# Nanobody design review: a Streptomyces NTF2 family protein

The target was a nuclear transport factor 2 (NTF2) family protein from Streptomyces, possibly a single domain of it.

Target sequence: MATADRFRAAVDNRDLAALDDLFTDDIRFYSPVKFAPFEGKPLVLGLFGVLLRTFEDFRYIGEYTGAAQTSGDGASAPSAVLLFRARAGGRDIHGIDLLHFDDDGRIKEFTVMVRPQSAVQALGEAVRSGLVADGLLPASADR

Starting nanobody (VHH): QVQLQESGGGLVQPGGSLRLSCAASGTTIRYNNMGWYRQAPGKERELVASILLYDFTIYAESVEGRFTISRDNVKNTLYLQMNSLKPEDTAMYYCRDLLYQSWGQGTQVTVSS

Predicted starting complex, target first:
């Protein structure tokens, strides 16, 4: 089963153990609201614990595959773009997940892009609240 | 349906220790992010400690070095070992499944001489 199919199944089942198997130890996650990535598997899995409970009516609607340069070191890597639809914070979301794979087919970079601007803002607020609640972000962090 | 039941609270003198337990059903804590929270009278509920996959742990500054979060995957039970207890640790303590956002009913900890 291709990694993107396994990833979709893990998301559908809220299966953090499956995501753990799919991610590299040094995975980078690029959110739609901050330029700097979340780095390392434990923090990224903590973030997915928030994401999986924040999105409502989440479904993938398409996939493109290819190769693209990574955001980290710029090396060309096999990649996939997964198109998704969801709701968060009372807003409809159009989004994409850009995945870069390592040589073993595990996800080493995960980049989320979302439209429109009001949905990005609502998603950012909901995710920030979840990160604070779980201890992954301090309550006093500035916006 | 996730059900969480806390136990182990009580009255203890300053400097003492307690171990809180949270028995879980309807979820497998081995693969979930879990947490302990507390609420003191007149204050908002606050995070005490979280435990993520690979037993990656996060502690509030006020308890770091004194409290230890852990879990027993065979018993499906979450723990909070509280050492060097202070009067300001007095609160109702709650267990939480962070993925499904379920709460237990809480167990009272009172630190008083």
């Amino acid at each position: 089963m291709a990694t993107a199919d396994r990833f979709r199944a893990a998301v559908d089942n809220r299966d953090l153990a499956a995501l753990d198997d799919l991610f590299t130890d040094d995975i980078r996650f690029y959110s739609p609201v901050k330029f700097a990535p979340f780095e390392g598997k434990p923090l990224v899995l903590g973030l997915f614990g928030v994401l999986l409970r924040t999105f409502e009516d989440f479904r993938y609607i398409g996939e493109y595959t290819g190769a693209a340069q990574t955001s980290g070191d710029g090396a060309s890597a096999p990649s996939a773009v997964l198109l998704f639809r969801a709701r968060a914070g009372g807003r409809d979301i159009h989004g994409i997940d850009l995945l870069h794979f390592d040589d073993d087919g595990r996800i080493k970079e995960f980049t989320v892009m979302v439209r429109p601007q009001s949905a990005v803002q609502a998603l950012g607020e909901a995710v920030r609240s979840g990160l604070v609640a779980d201890g992954l972000l301090p309550a006093s962090a500035d916006r | 349906q996730v059900q969480l039941q806390e136990s182990g609270g009580g009255l203890v003198q300053p400097g003492g220790s307690l171990r809180l337990s949270c028995a879980a059903s309807g979820t497998t804590i081995r693969y979930n992010n879990m947490g302990w929270y507390r609420q003191a009278p007149g204050k908002e509920r606050e995070l005490v400690a979280s435990i993520l996959l690979y037993d990656f742990t996060i502690y509030a500054e006020s308890v770091e070095g004194r409290f230890t979060i852990s879990r027993d995957n065979v018993k499906n039970t979450l723990y909070l070992q509280m050492n060097s207890l202070k009067p300001e640790d007095t609160a109702m303590y709650y267990c939480r499944d962070l993925l499904y956002q379920s709460w237990g009913q809480g167990t009272q900890v009172t630190v008083s001489s």

The site combined helical residues (Asn13, Leu16, Ala17, Asp20, Pro42, Leu45, Gly46, Gly49, Leu52, Arg53, Ala133, Asp134) with loop residues (Arg14, Asp15, Gly135, Leu136). Numbering is sequential along each chain and follows no antibody scheme.

All structures and binding changes were predicted computationally, and none was confirmed by measurement. Each variant was made by substituting binder residues in the template, the best design up to that point.

## 1. Leu99Val

Leu99 lay in CDR3. Its contacts were unknown, because the starting design had no reliable pose on the target. Here Leu99Val lowered predicted binding. The variant could not be placed reliably either, so no contact explained the cost of the shorter, branched side chain.

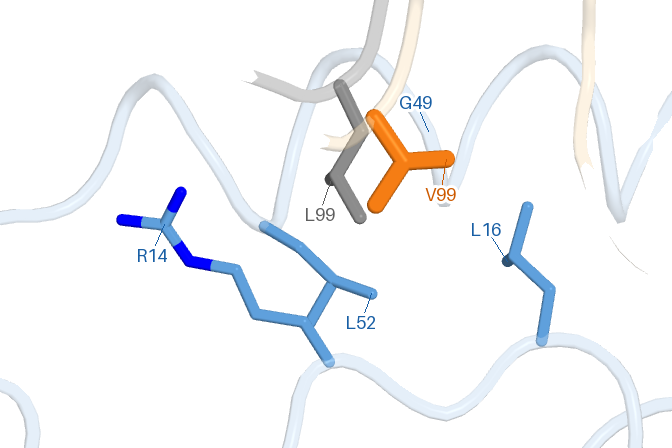
Leu99Val with target Arg14, Leu16, Gly49 and Leu52; close-ups show the old side chain in gray, the new in orange and target residues in blue. In every panel, a dashed line is a polar contact in that particular model; the discussion ignores those that don't recur across predictions.

## 2. Leu98His and Gln101Glu

Neither CDR3 residue had known contacts. Put simply, the pair was predicted to make the binder stick far more tightly, and this variant became the template.

A defined pose emerged. His98 lay against target Asp134 and hydrogen-bonded through its backbone to target Arg53, while Glu101 packed on that arginine and formed a salt bridge with it. Polar partners for this charged patch probably anchored the loop, though the credit could not be divided.

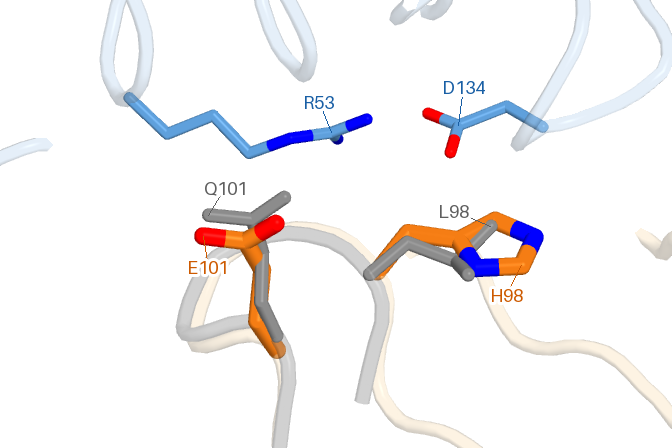
Leu98His and Gln101Glu with target Arg53 and Asp134.

## 3. Leu53Val

Binder Leu53, in CDR2, rested against target Asp20 and Leu45. Against the template, Leu53Val was predicted to be weaker.

Val53 touched target Pro42 and Leu45. Binder Tyr31 gained packing on target Leu16 and Asp20 and a hydrogen bond to the latter, but binder Tyr54 lost its packing on Asp20, and Phe56 its packing on Pro42. The shorter residue seemed to shift these aromatic neighbors unfavorably.

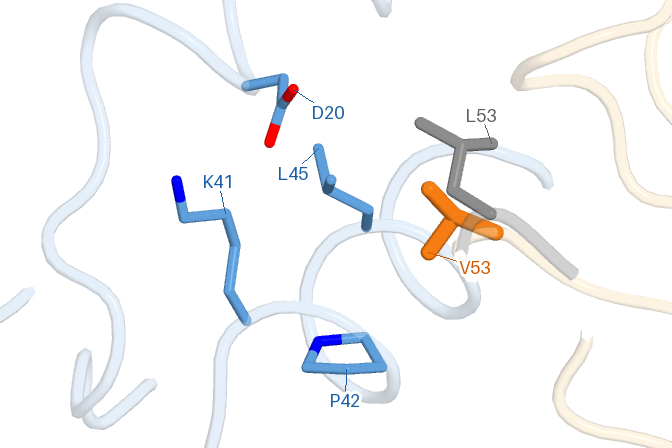
Leu53Val with target Asp20, Lys41, Pro42 and Leu45.

## 4. Ser50Tyr and Phe56Glu

In CDR2, Ser50 hydrogen-bonded to the backbone of target Asp134, and Phe56 covered target Pro42 and Leu43. With both substitutions, the binder was predicted to fall far short of the template.

No dependable pose remained. Tyrosine may have been too large for the serine's place, and glutamate would have brought a charge to a nonpolar patch; either could have been responsible.

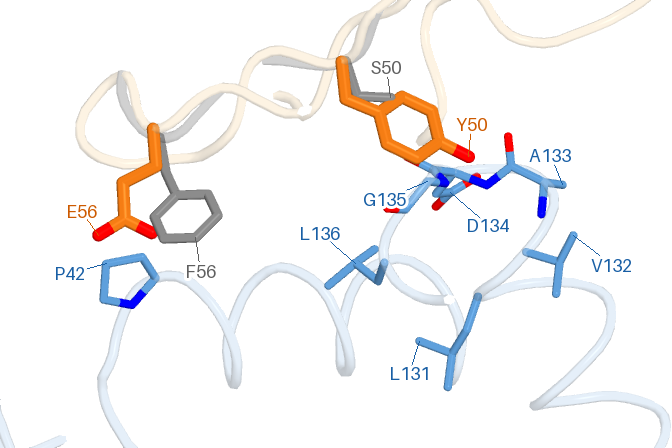
Ser50Tyr and Phe56Glu, laid onto the earlier design's pose, with target Pro42 and Leu131 through Leu136.

## 5. Phe56Asn, Arg96Trp, His98Arg and Leu99Asp

Phe56 sat on target Pro42 and Leu43. In CDR3, Arg96 formed a salt bridge with target Asp134, close to the like charge of target Arg53. His98 touched both, and Leu99 lay on target Arg14, Gly49 and Leu52. Here the substitutions sharply lowered predicted binding.

The pose became uncertain. The set removed a salt bridge, made nonpolar side chains polar and put another positive charge near target Arg53, all plausible causes.

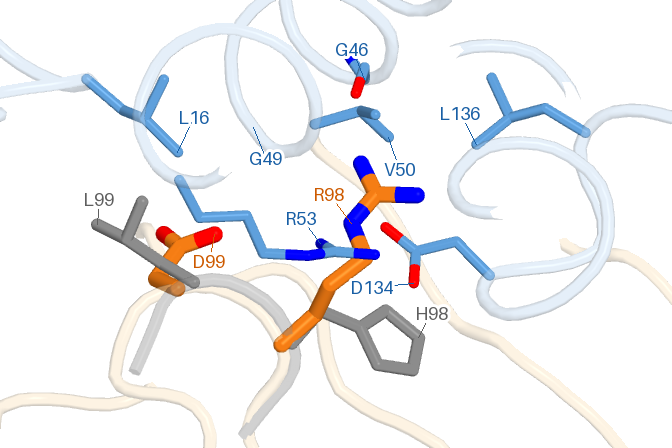
Leu99Asp and His98Arg, laid onto the earlier design's pose, with target residues including Leu16, Gly49, Arg53 and Asp134.

## 6. Tyr54Lys, Phe56Leu, His98Arg and Leu99Gln

Tyr54, in CDR2, hydrogen-bonded to target Asp20 and packed against it, Lys41 and Pro42. Phe56, His98 and Leu99 had the contacts just described. Put simply, this binder was expected to stick far less tightly.

It could not be placed with confidence. Lys54 might have been repelled by target Lys41, or Arg98 by target Arg53, but no substitution could be singled out.

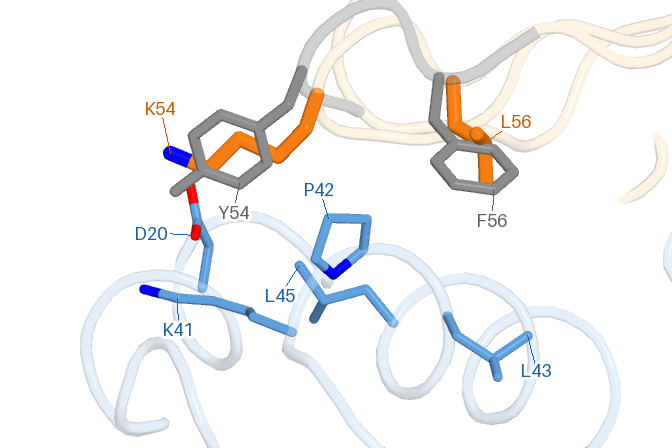
Tyr54Lys and Phe56Leu with target Asp20, Lys41, Pro42, Leu43 and Leu45.

## 7. Ser50Ala, Leu52Gly, His98Phe and Tyr100Ser

Ser50 and His98 both engaged target Asp134. Binder Leu52, in CDR2, grazed target Pro42 and Leu136, and Tyr100, in CDR3, brushed target Arg14. Compared with the template, this variant was predicted to be much weaker.

No trustworthy pose was found. Losing the serine hydroxyl and the polar histidine ring may have left Asp134 poorly matched, while the other substitutions stripped away packing surface.

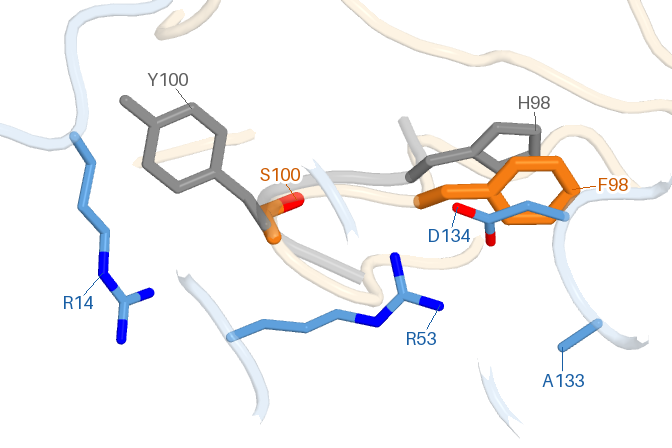
His98Phe and Tyr100Ser with target Arg14, Arg53, Ala133 and Asp134.

## 8. Tyr31Phe and Ile58Met

Tyr31, in CDR1, leaned on target Ala17, and Ile58, on the CDR2 side, on target Gly135 and Leu136. Once assessed, the variant was predicted to underperform the template badly.

Both new residues kept those partners. Binder Leu47 even gained contact with Gly135, and His98 a hydrogen bond to the backbone of target Asp134. The contacts did not explain the loss.

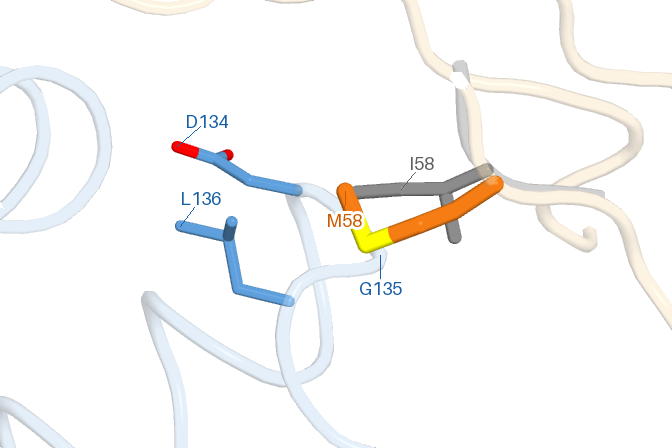
Ile58Met with target Asp134, Gly135 and Leu136.

## 9. Phe56Leu

Phe56 packed against target Pro42 and Leu43. Here Phe56Leu alone raised predicted binding, and it was carried into the template.

Leu56 kept Pro42 and gave up Leu43. A smaller hydrophobic side chain perhaps fitted the proline more comfortably. The gain suggested that this substitution had not been the problem in variant 6.

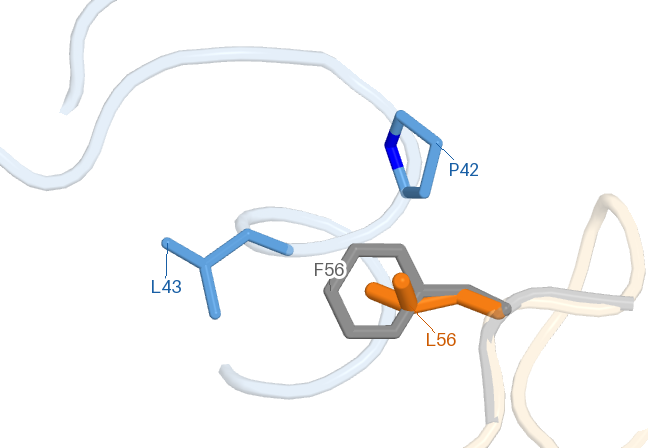
Phe56Leu with target Pro42 and Leu43.

## 10. Tyr31Phe and Ser50Lys

Tyr31 touched target Ala17, and Ser50 bonded to the backbone of target Asp134. Put simply, the pair left the binder with a far looser predicted grip.

The pose was no longer defined. Phe31 had been compatible with a pose in variant 8, so suspicion fell on Lys50, probably too long to replace the serine's close hydrogen bond.

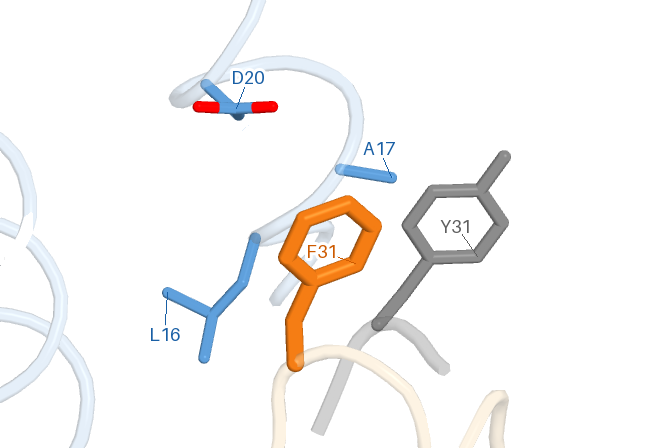
Tyr31Phe with target Leu16, Ala17 and Asp20.

## 11. Leu53Val

In the template carrying Leu56, binder Leu53 packed only on target Leu45. Against that template, Leu53Val was predicted to be weaker.

As in variant 3, Val53 touched target Pro42 and Leu45, and Tyr31 gained contact with target Leu16 and Asp20. Tyr54 lost target Lys41, and Leu99 lost target Arg14 and Leu52. With both tyrosines present, valine apparently shifted the binder at a cost that reached CDR3.

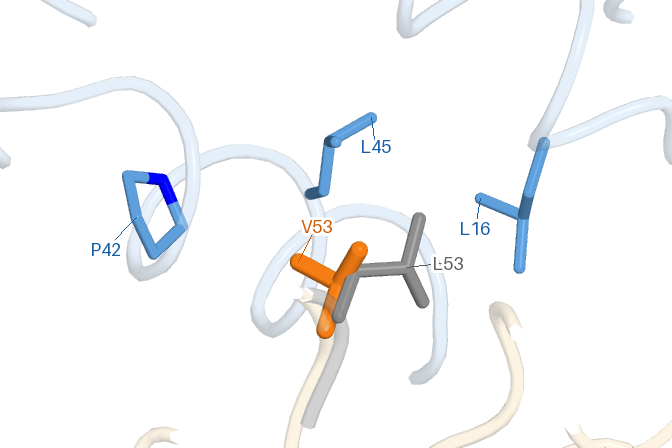
Leu53Val with target Leu16, Pro42 and Leu45.

## 12. Tyr31Arg, Ser50Asn, Tyr54Lys and Tyr100Val

Tyr31 met target Ala17, Ser50 the backbone of target Asp134, and Tyr54 target Asp20, Lys41 and Pro42. Tyr100 just reached target Arg14. The binder was assessed as far below the template in predicted binding.

It had no credible pose, like every earlier variant that replaced Ser50. That pattern pointed toward the serine, although the added positive charges could also have contributed.

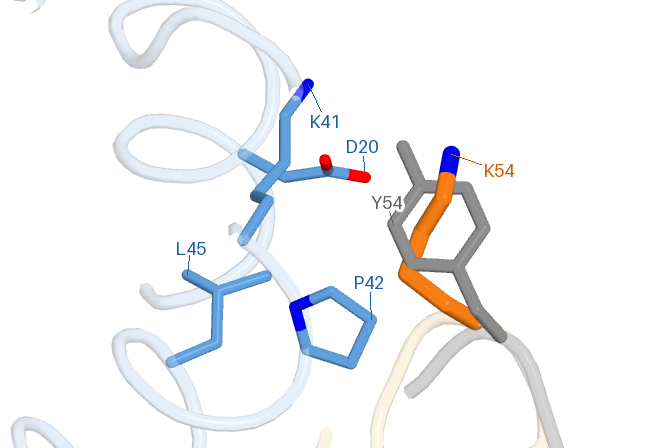
Tyr54Lys with target Asp20, Lys41, Pro42 and Leu45.

## 13. Arg96Ser and Glu101Pro

Arg96 formed a salt bridge with target Asp134, and Glu101 with target Arg53. Here the substitutions greatly lowered predicted binding.

A pose survived, but Ser96 made no lasting contact and Pro101 merely packed on Arg53. His98 gained a hydrogen bond to Asp134, while Leu99 traded packing on target Arg14 for a backbone hydrogen bond to it and contact with target Leu16. These gains apparently could not replace the salt bridges, and proline may also have constrained the loop.

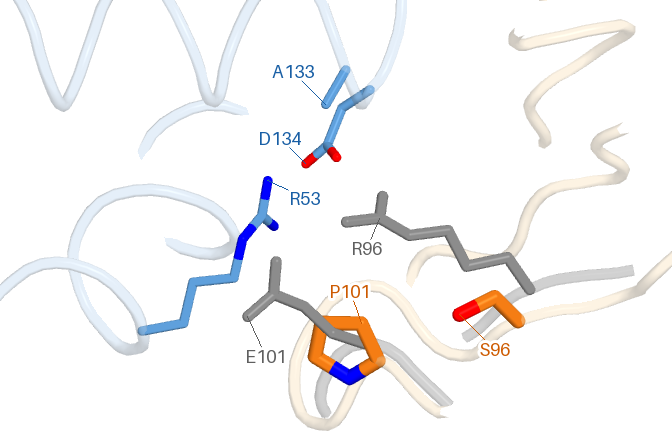
Arg96Ser and Glu101Pro with target Arg53, Ala133 and Asp134.

## 14. His98Ile

His98 packed on target Asp134 and hydrogen-bonded through its backbone to target Arg53. Put simply, His98Ile was predicted to make the binder stick far less tightly.

This substitution alone erased the defined pose. A branched, nonpolar residue probably suited the charged surroundings poorly. Designs with leucine, phenylalanine or arginine here had also lacked a pose, suggesting a need for histidine's compact, polar ring.

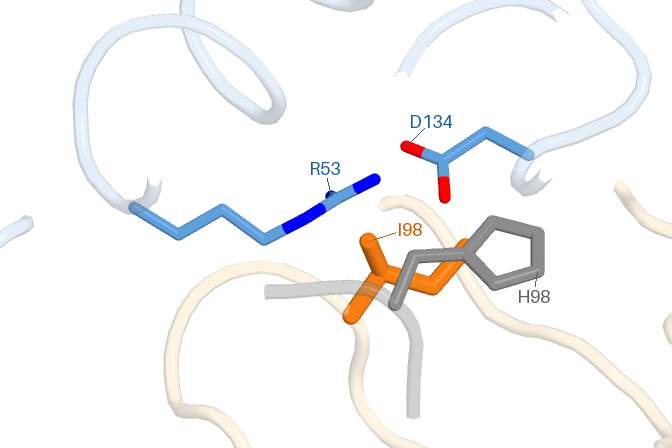
His98Ile with target Arg53 and Asp134.

## 15. Leu52Phe

Binder Leu52 now packed against target Leu136. Compared with the template, Leu52Phe was predicted to be stronger, and it was carried forward.

Phe52 retained Leu136 and also reached target Asp134. The broader ring probably filled space that leucine had left open beside this loop.

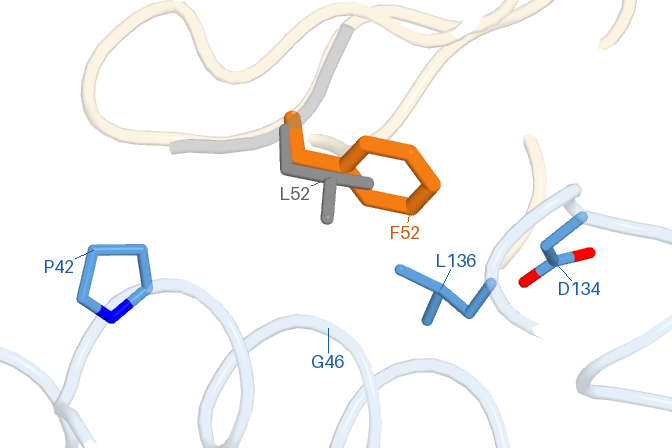
Leu52Phe with target Pro42, Gly46, Asp134 and Leu136.

## 16. Tyr31Ser, Asn32Thr, Leu53Val and Tyr54Gly

In CDR1, Tyr31 touched target Ala17 and Asn32 had no stable partner. Binder Leu53 lay on target Leu45, and Tyr54 on target Asp20, Lys41 and Pro42, with a hydrogen bond to Asp20. On assessment, the variant was predicted to outperform the template, which it replaced.

Ser31 formed a backbone-to-backbone hydrogen bond with target Leu16, which Thr32 touched lightly. Val53 packed on target Leu16, Asp20 and Leu45, Gly54 made no steady contact, and Tyr100 settled against target Arg14. Removing the tyrosines may have let the loops approach more closely. That would explain why valine was accommodated here after failing alone, but no substitution's share was isolated.

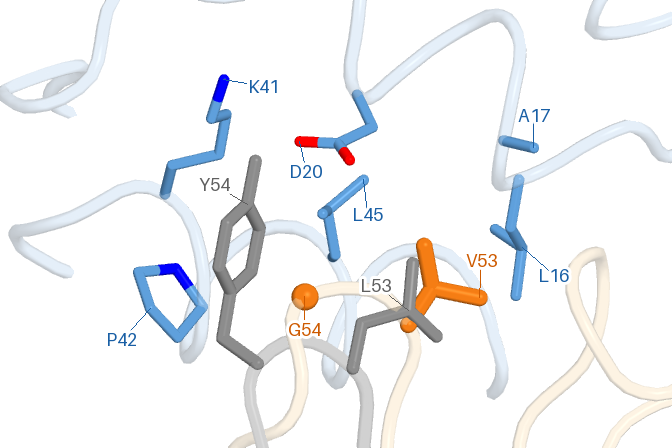
Leu53Val and Tyr54Gly with target Leu16, Ala17, Asp20, Lys41, Pro42 and Leu45.

## 17. Thr32Ser, Leu99Gly, Tyr100Phe and Glu101Gln

Thr32 grazed target Leu16, Leu99 covered target Arg14, Gly49 and Leu52, Tyr100 packed on target Arg14, and Glu101 formed a salt bridge with target Arg53. Here the substitutions lowered predicted binding, and the template was kept.

Ser32 lost contact, Gly99 only skimmed target Arg14, Gly49 and Arg53, and Phe100 only brushed Arg14. Gln101 still packed on Arg53, without the salt bridge. Thinner packing and the missing charge probably both contributed.

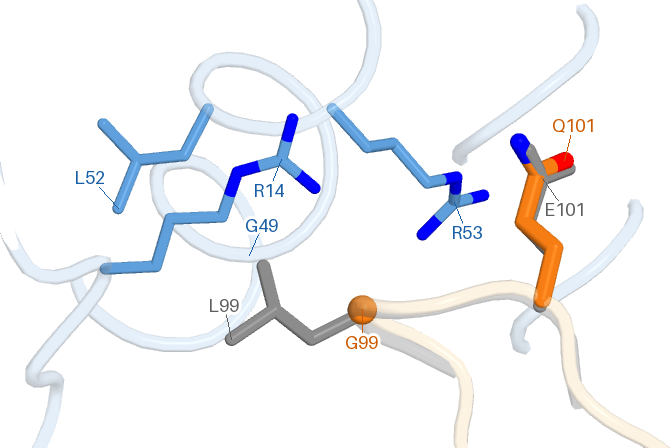
Leu99Gly and Glu101Gln with target Arg14, Gly49, Leu52 and Arg53.

## The best design

Variant 16 was the best overall, with a confidently modelled interface and far stronger predicted binding than the start. It carried Tyr31Ser, Asn32Thr, Leu52Phe, Leu53Val, Tyr54Gly, Phe56Leu, Leu98His and Gln101Glu.

Final sequence: QVQLQESGGGLVQPGGSLRLSCAASGTTIRSTNMGWYRQAPGKERELVASIFVGDLTIYAESVEGRFTISRDNVKNTLYLQMNSLKPEDTAMYYCRDHLYESWGQGTQVTVSS

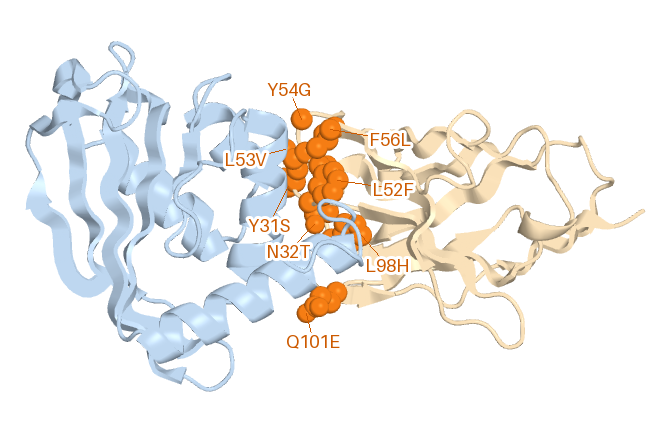
The whole final complex, with the target in pale blue, the binder in pale orange and side chains that differ from the start as orange spheres.

## What this target wants from a binder

The predictions favored complementary partners for target Arg53 and Asp134: a positive side chain at binder position 96, histidine at 98 and a negative side chain at 101. Of these, only His98 was tested alone. Binder Ser50 and framework Tyr37 added hydrogen bonds to the backbone of target Asp134 and Ala133, respectively.

Around this polar center, the models preferred well-fitted hydrophobic groups: Phe52 against target Gly46, Asp134 and Leu136, Leu56 on target Pro42, Ile58 on target Gly135 and Leu136, and Leu99 across target Arg14, Gly49 and Leu52, with Tyr100 also on Arg14. Near target Leu16 and Asp20, they favored the smaller Ser31, Val53 and Gly54, introduced together with Thr32.

The predictions argued against nonpolar residues or arginine at binder position 98, against shortening Leu99, and against Val53 while Tyr31 and Tyr54 remained. Replacing Ser50, making position 56 polar and removing the salt bridges also looked unfavorable, though each was tried only alongside other substitutions.